The target is an Hpt (histidine phosphotransfer) domain-containing protein from Pseudomonas aeruginosa. Its binding site is mostly helical, combining the N-terminal region with an alanine-rich stretch near the C-terminus.

Target sequence: ADESEILDIFLEEADDLLENLELALGRWDGGNGDAQPLDDLLRILHTLKGGARLAGQTELGNLAHDLEQHLTDAQQQGAPWPDSLLLDAQSGLEGLQRQVDLLRERLAEDDEAGERPEPAQALVQADDTGRAVASALAELTRLAPAAGAIMAAH

Starting 74-residue minibinder: MSEPEEILLRLKAFVDNAPDSVLKSKDDLDRVDDLFAIVYNNVKAAGDAGDKEAAESLKSIYLHHLEFRRKAMQ

The predicted pose of the binder on its target:
């Protein structure tokens, strides 16, 4: 139902992100020493990781995180970067694409069978989670104080 | 006690008013992702427990987060 719609939206965004990731990787291959393509890869991976985790796709999010972390470490070391790093990034992109393909296949199977074969996630303590929502919203307001001023009722 | 309508308004206000300093900071982006996940998972738990308004708000929470990520990518 609603989660299936969220997954559909995520999959369309993931397709765009993966296309952009592939293009950025290609520029990095051809622009040895240019850090801009690495910055682009990191931004795209970060976005993919966030969307995947929110859509409940832990495996995909972890793969994006691992590749993001690997490239972040390389960025902190600085150019020049070895050919093995580029091969690692290419392999990571292939893994991300495979996980998106598996998710799409699984969603199509669920629609046909009407089943949800995912292992049940533990839904945890409500009291702690209620306070966590209030704290999370407060912290978002601290990150964007203008939002708090606009929404605050006097 | 959960007021999904208020949650959505506060998330939307955040996304509309997130400063460039947040949008360009990897650490802040990670933090915002964590905060959206906390909100999403708790609203989902309320929906699973029978709060229909909470269940109906999950798509909007996801879309606000997606909008935030798109702004961060410029």
């Amino acid at each position: 139902a609603d989660e299936s719609e969220i997954l559909d939206i995520f999959l369309e965004e993931a397709d765009d992100l993966l296309e952009n990731l592939e293009l950025a990787l290609g520029r990095w291959d051809g622009g040895n020493g240019d850090a801009q393509p690495l910055d682009d890869l990191l931004r795209i991976l970060h976005t993919l990781k966030g969307g995947a985790r929110l859509a409940g796709q832990t495996e995909l999010g972890n793969l994006a995180h691992d590749l993001e972390q690997h490239l972040t470490d390389a960025q902190q070391q600085g150019a020049p970067w070895p050919d093995s790093l580029l091969l690692d990034a290419q392999s990571g992109l292939e893994g991300l694409q495979r996980q998106v393909d598996l998710l799409r296949e699984r969603l199509a199977e669920d629609d046909e069978a009407g089943e949800r074969p995912e292992p049940a996630q533990a839904l945890v303590q409500a009291d702690d989670t209620g306070r966590a929502v209030a704290s999370a919203l407060a912290e978002l307001t601290r990150l964007a104080p203008a939002a708090g001023a606009i929404m605050a009722a006097h | 006690m959960s007021e999904p309508e208020e949650i959505l308004l506060r998330l939307k206000a955040f996304v509309d008013n997130a400063p460039d300093s947040v949008l360009k900071s990897k650490d802040d982006l990670d933090r915002v992702d964590d905060l959206f996940a906390i909100v999403y998972n708790n609203v989902k738990a309320a929906g699973d427990a029978g709060d229909k308004e909470a269940a109906e708000s999950l798509k909007s929470i996801y879309l606000h987060h997606l909008e935030f990520r798109r702004k961060a990518m410029q």

All structures and binding effects here are computed, not measured. Each candidate makes substitutions in the reference, the best binder so far, and replaces it only by outperforming it.

With D30P+Y62I, is the binder predicted to hold the target more firmly? No, far less firmly. Binder Asp30 pairs with target His46 and Lys49, while Tyr62 lies against target Ile6, Ile9, Phe10 and Leu54. The candidate cannot be placed reliably; proline straining helix 3 or the loss of an aromatic ring could be responsible.

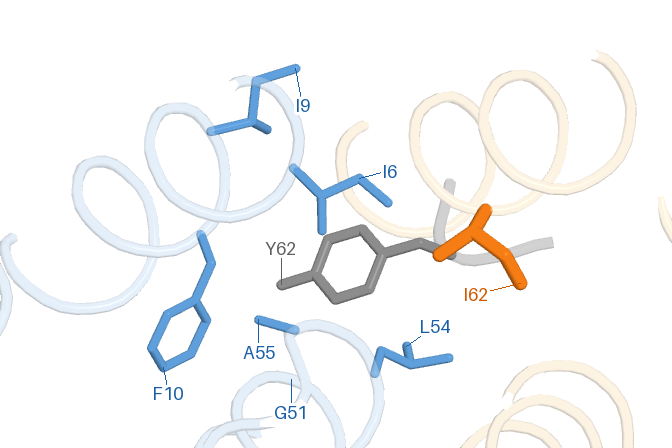
Y62I near target Ile6, Ile9, Phe10 and Leu54, with the old side chain gray, the new one orange and target residues blue. In every panel, a dashed line is a polar contact in that particular model; the text follows the consensus of the predictions, so the two can differ.

Briefly: D30N+N42H+Y62K and predicted binding? Impaired. Binder Asn42 starts against target Thr129 and Val133, but the new arrangement is again uncertain. Lysine plausibly suits the hydrophobic patch around binder position 62 poorly, though its effect is not isolated.

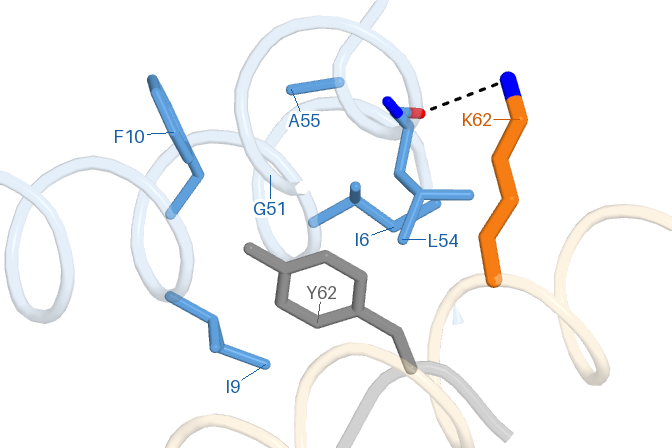
Y62K near target Ile6, Ile9, Phe10 and Leu54.

True or false: D30S is predicted to outperform the reference. False, the two roughly tie. Serine only grazes target His46, giving up the hydrogen bonds and the salt bridge to target Lys49. Relief from repulsion by target Glu68 may compensate.

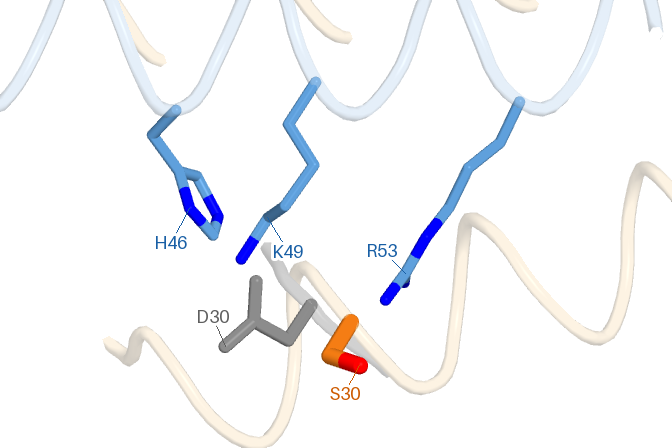
D30S near target His46, Lys49 and Arg53.

Is L9A+A13S a poorer binder in the prediction? No, an equivalent one. Contacts from helix 1 to target Met151 and Ala147 fade, suggesting that this edge contributes little.

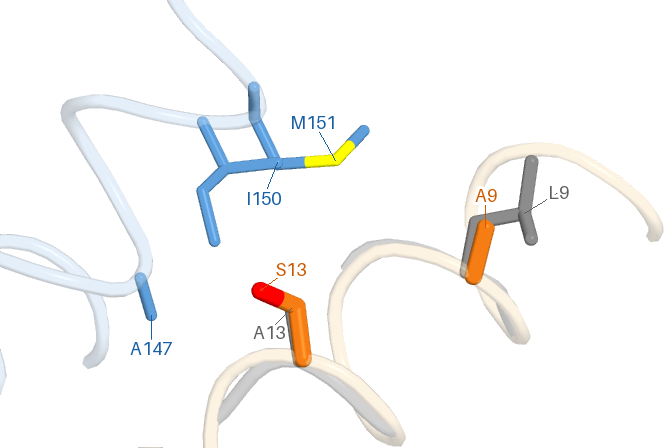
L9A+A13S near target Ala147, Ile150 and Met151.

Quick check on Y40F+Y62F: predicted gain, loss or wash? A large gain, and this becomes the reference. Binder Phe40 in helix 3 stays against target Ile6 and Leu54, while Phe62 in helix 4 keeps its partners and adds target Ala55. Removing the hydroxyls probably spares the cost of burying polar groups in a greasy patch, although neither substitution is tested alone.

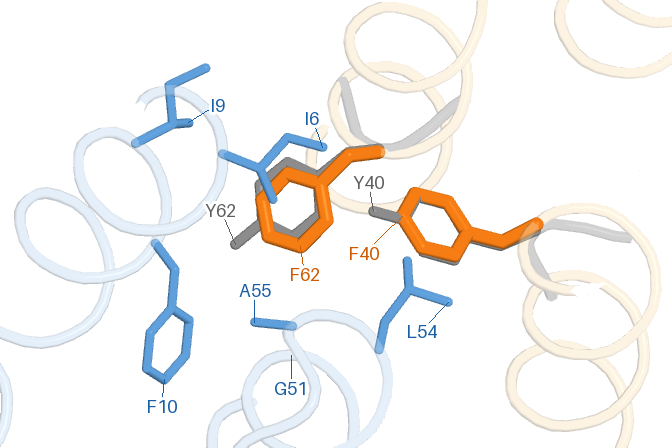
Y40F+Y62F near target Ile6, Ile9, Phe10, Leu54 and Ala55.

How is N42L predicted to affect complex formation? It disfavors it. Leucine meets target Thr129 and Val133 as asparagine does, but the binder shifts, and helix 1 loses contacts with target Leu137 and Met151. That displacement may outweigh any hydrophobic benefit.

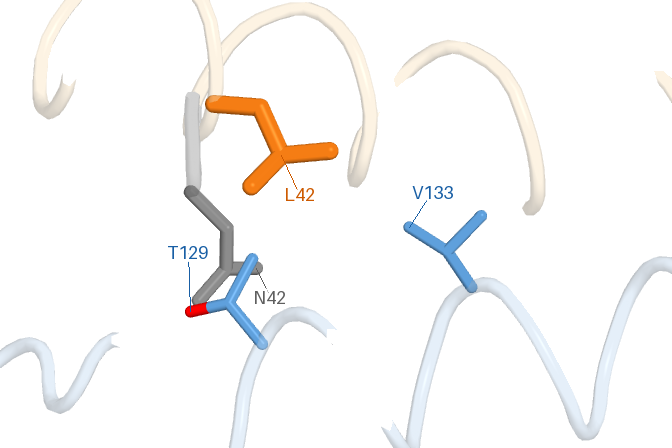
N42L near target Thr129 and Val133, with the old binder laid onto the new pose.

Does V22I give a firmer modelled grip? Yes, and it joins the reference. Both side chains reach from helix 2 to target Leu143, which the larger isoleucine may cover better. A salt bridge also appears between binder Asp34 and target Arg53.

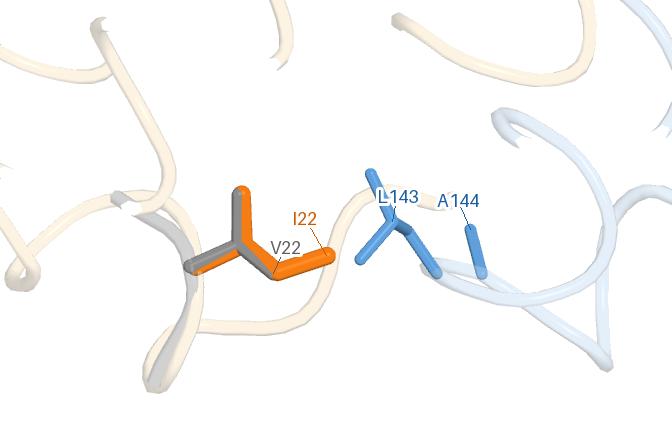
V22I near target Leu143 and Ala144.

What does F36L+I61V do to expected binding? It impairs it severely. Binder Phe36 rests against target Leu140, whereas leucine only brushes it and target Leu54, and helix 1 loses contacts with target Leu137. Neither residue at binder position 61 steadily meets the target, so the lost ring is the likelier cause, though altered internal packing could matter.

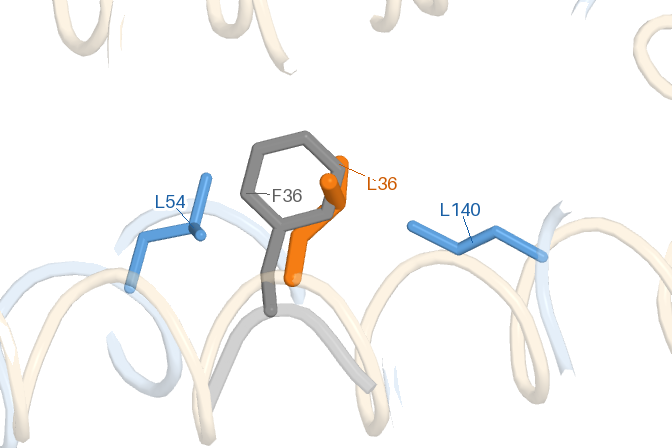
F36L near target Leu54 and Leu140.

True or false: K26H+F36V+F40T should beat the reference in the model. False, it falls far short. In helix 3, His26 trades the salt bridge with target Glu68 for contact with target Arg43. Binder Val36 meets target Leu54 instead of Leu140, and Thr40 loses target Ile6. Replacing both rings with small side chains probably leaves the interface underfilled.

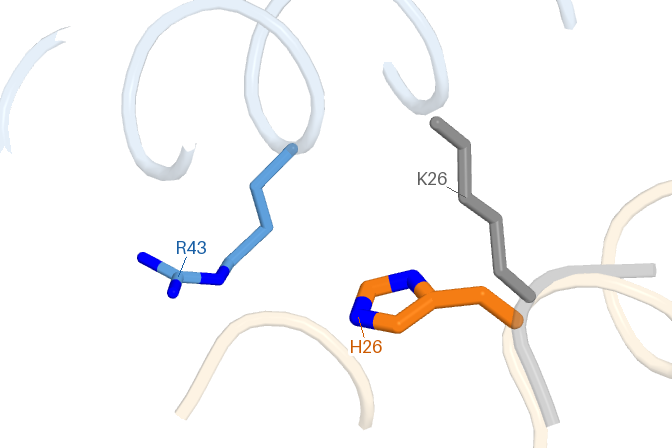
K26H near target Arg43, with the old binder laid onto the new pose.

Is A13Q+H65F predicted to bind more poorly? No, about equally. Binder Gln13 loses alanine's contacts with target Ala147 and Met151, while Phe65 in helix 4 covers target Gly50 and Leu54 as histidine does. Either ring seems acceptable there.

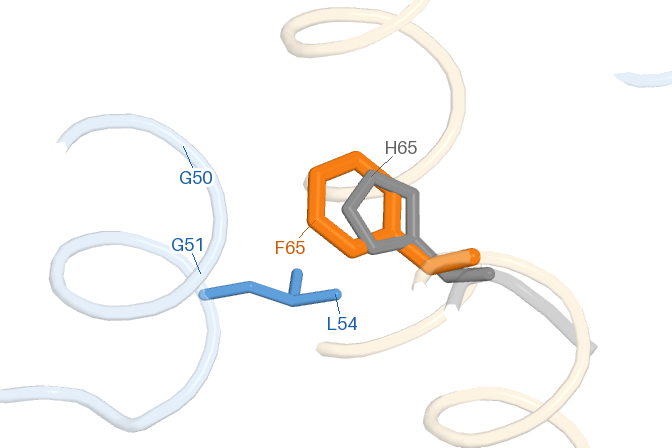
H65F near target Gly50, Gly51 and Leu54.

Is L11W+L35I a computed gain, loss or wash? A large loss. Binder Trp11 keeps target Leu137 and adds Leu140, while Ile35 retains target Ala136, Glu139 and Leu140. Contacts along helix 1 rearrange, perhaps to accommodate the bulky tryptophan, though isoleucine's branching near the backbone could also hurt helix 3.

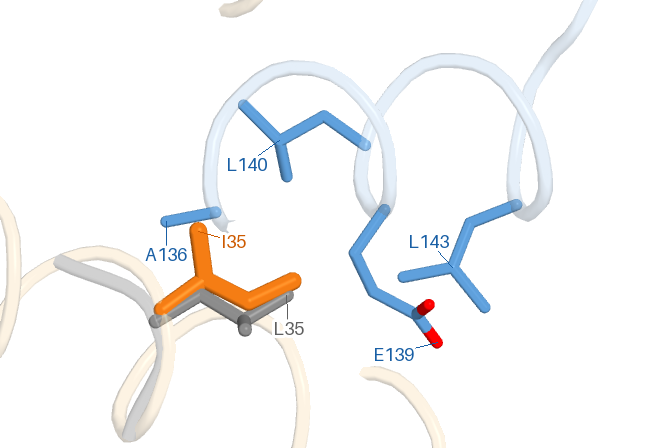
L35I near target Ala136, Glu139, Leu140 and Leu143.

Predict the effect of I7A+E56M on complex formation. The model disfavors it. Binder Ile7 in helix 1 leans on target Val133, but alanine manages only a glancing contact with target Leu137. Binder position 56 skims target Asp2 either way, so the lost hydrophobic contact is the likelier explanation.

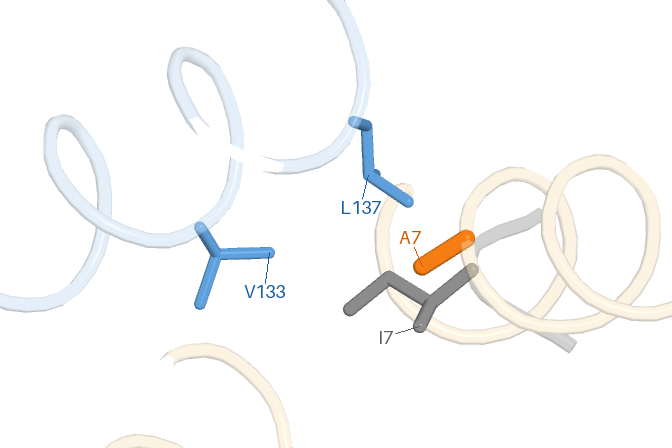
I7A near target Val133 and Leu137.

With A45R, is the binder expected to hold on more firmly? No, about as firmly. Alanine in helix 3 is just within reach of target Val124, while arginine lies against target Leu123. This apparently peripheral contact brings no clear benefit.

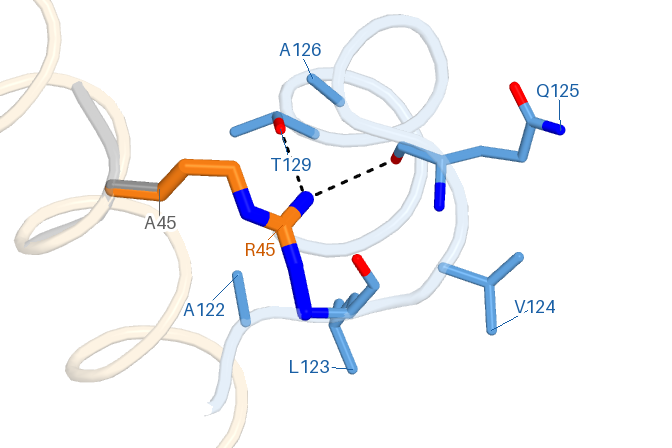
A45R near target Leu123 and Val124.

Briefly: K26E+L66F and modelled binding? Little effect. Binder Glu26 turns the salt bridge with target Glu68 into a like-charge encounter, and Phe66 keeps leucine's contact with target Glu13. Binder Arg69 exchanges its hydrogen bond to target His46 for a salt bridge with Glu13, possibly offsetting the repulsion.

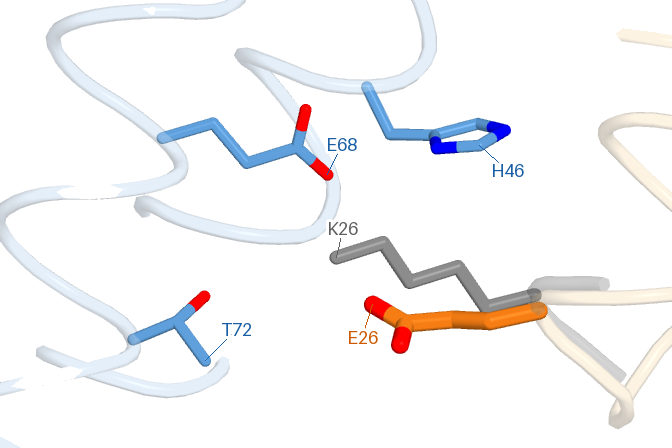
K26E near target His46, Glu68 and Thr72.

True or false: I38V comes out ahead in predicted binding. False, it underperforms. Both side chains in helix 3 meet target Ala132 and Ala136. Alanines offer little reach of their own, so the shorter valine probably fits less snugly.

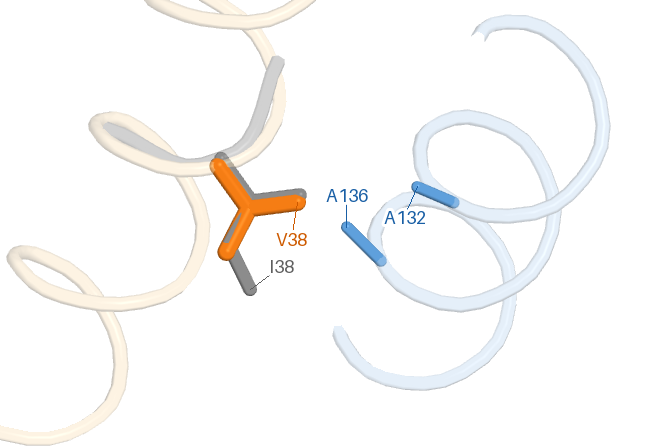
I38V near target Ala132 and Ala136.

Is A18L+D34S+F40I a poorer binder by computation? Yes, much poorer. Binder Leu18, in a loop, stays marginal to target Ala144, and Ser34 gives up the salt bridge with target Arg53. Binder Ile40 keeps target Leu54 but loses Ile6, and the binder shifts. This fits a need for a ring at position 40, without proving it.

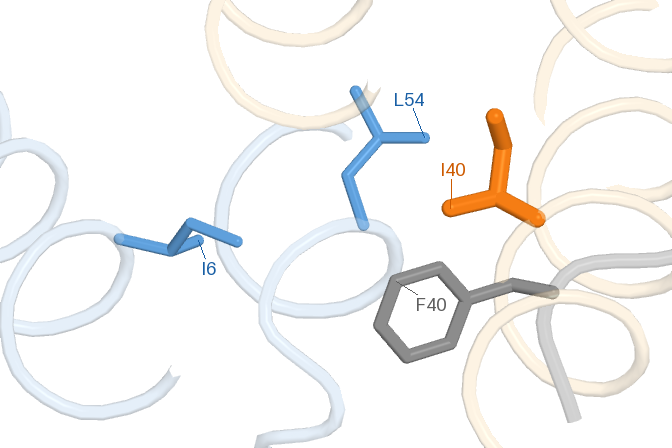
F40I near target Ile6 and Leu54.

Quick check on L35K+A37R+R69S: expected gain, loss or wash? A gain, and all are kept. Binder Lys35 retains target Ala136, Glu139 and Leu140, its long chain perhaps standing in for leucine while its charge complements Glu139. Binder Arg37 lies along target Arg53 and Leu54, where alanine only grazes Leu54. Binder Ser69 keeps target Thr47 but loses His46, and binder Asp34's salt bridge disappears. No substitution can be credited individually.

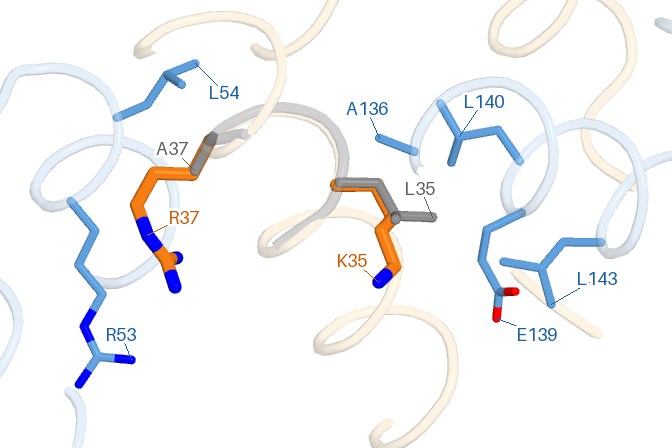
L35K+A37R near target Arg53, Leu54, Ala136, Glu139 and Leu140.

The best design overall carries V22I+L35K+A37R+Y40F+Y62F+R69S. It is predicted to bind far better than the starting design, with a confidently modelled interface.

Final sequence: MSEPEEILLRLKAFVDNAPDSILKSKDDLDRVDDKFRIVFNNVKAAGDAGDKEAAESLKSIFLHHLEFSRKAMQ

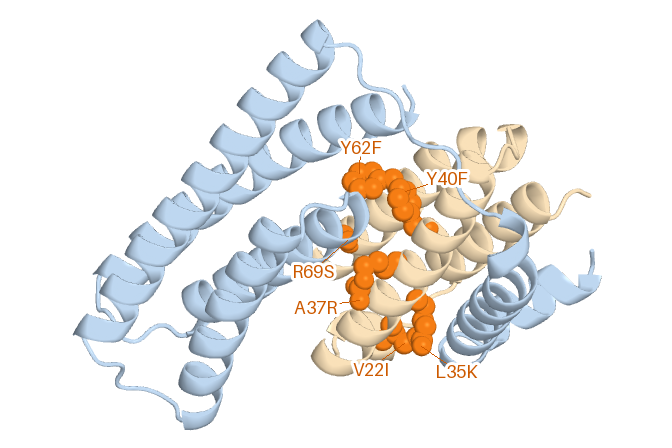
The final complex, with the target pale blue, the binder pale orange and side chains differing from the start as orange spheres.

The predictions favor close hydrophobic coverage of two target surfaces. The patch around target Ile6, Ile9, Phe10 and Leu54 is best served by phenylalanines at binder positions 40 and 62. The stretch from target Ala132 to Leu143 suits isoleucines at binder positions 7, 22 and 38. Binder Phe36 also appears worth keeping, though it lacks a steady target contact in the final model. Lys35, Arg37 and Ser69 are favored as a set, while binder positions 9, 13, 26, 30, 45, 65 and 66 each tolerate some change.

The predictions argue against shrinking the central hydrophobic side chains and against leucine at binder position 42. Less certainly, they discourage tryptophan at 11, proline at 30 and lysine at 62, each tested only alongside other substitutions.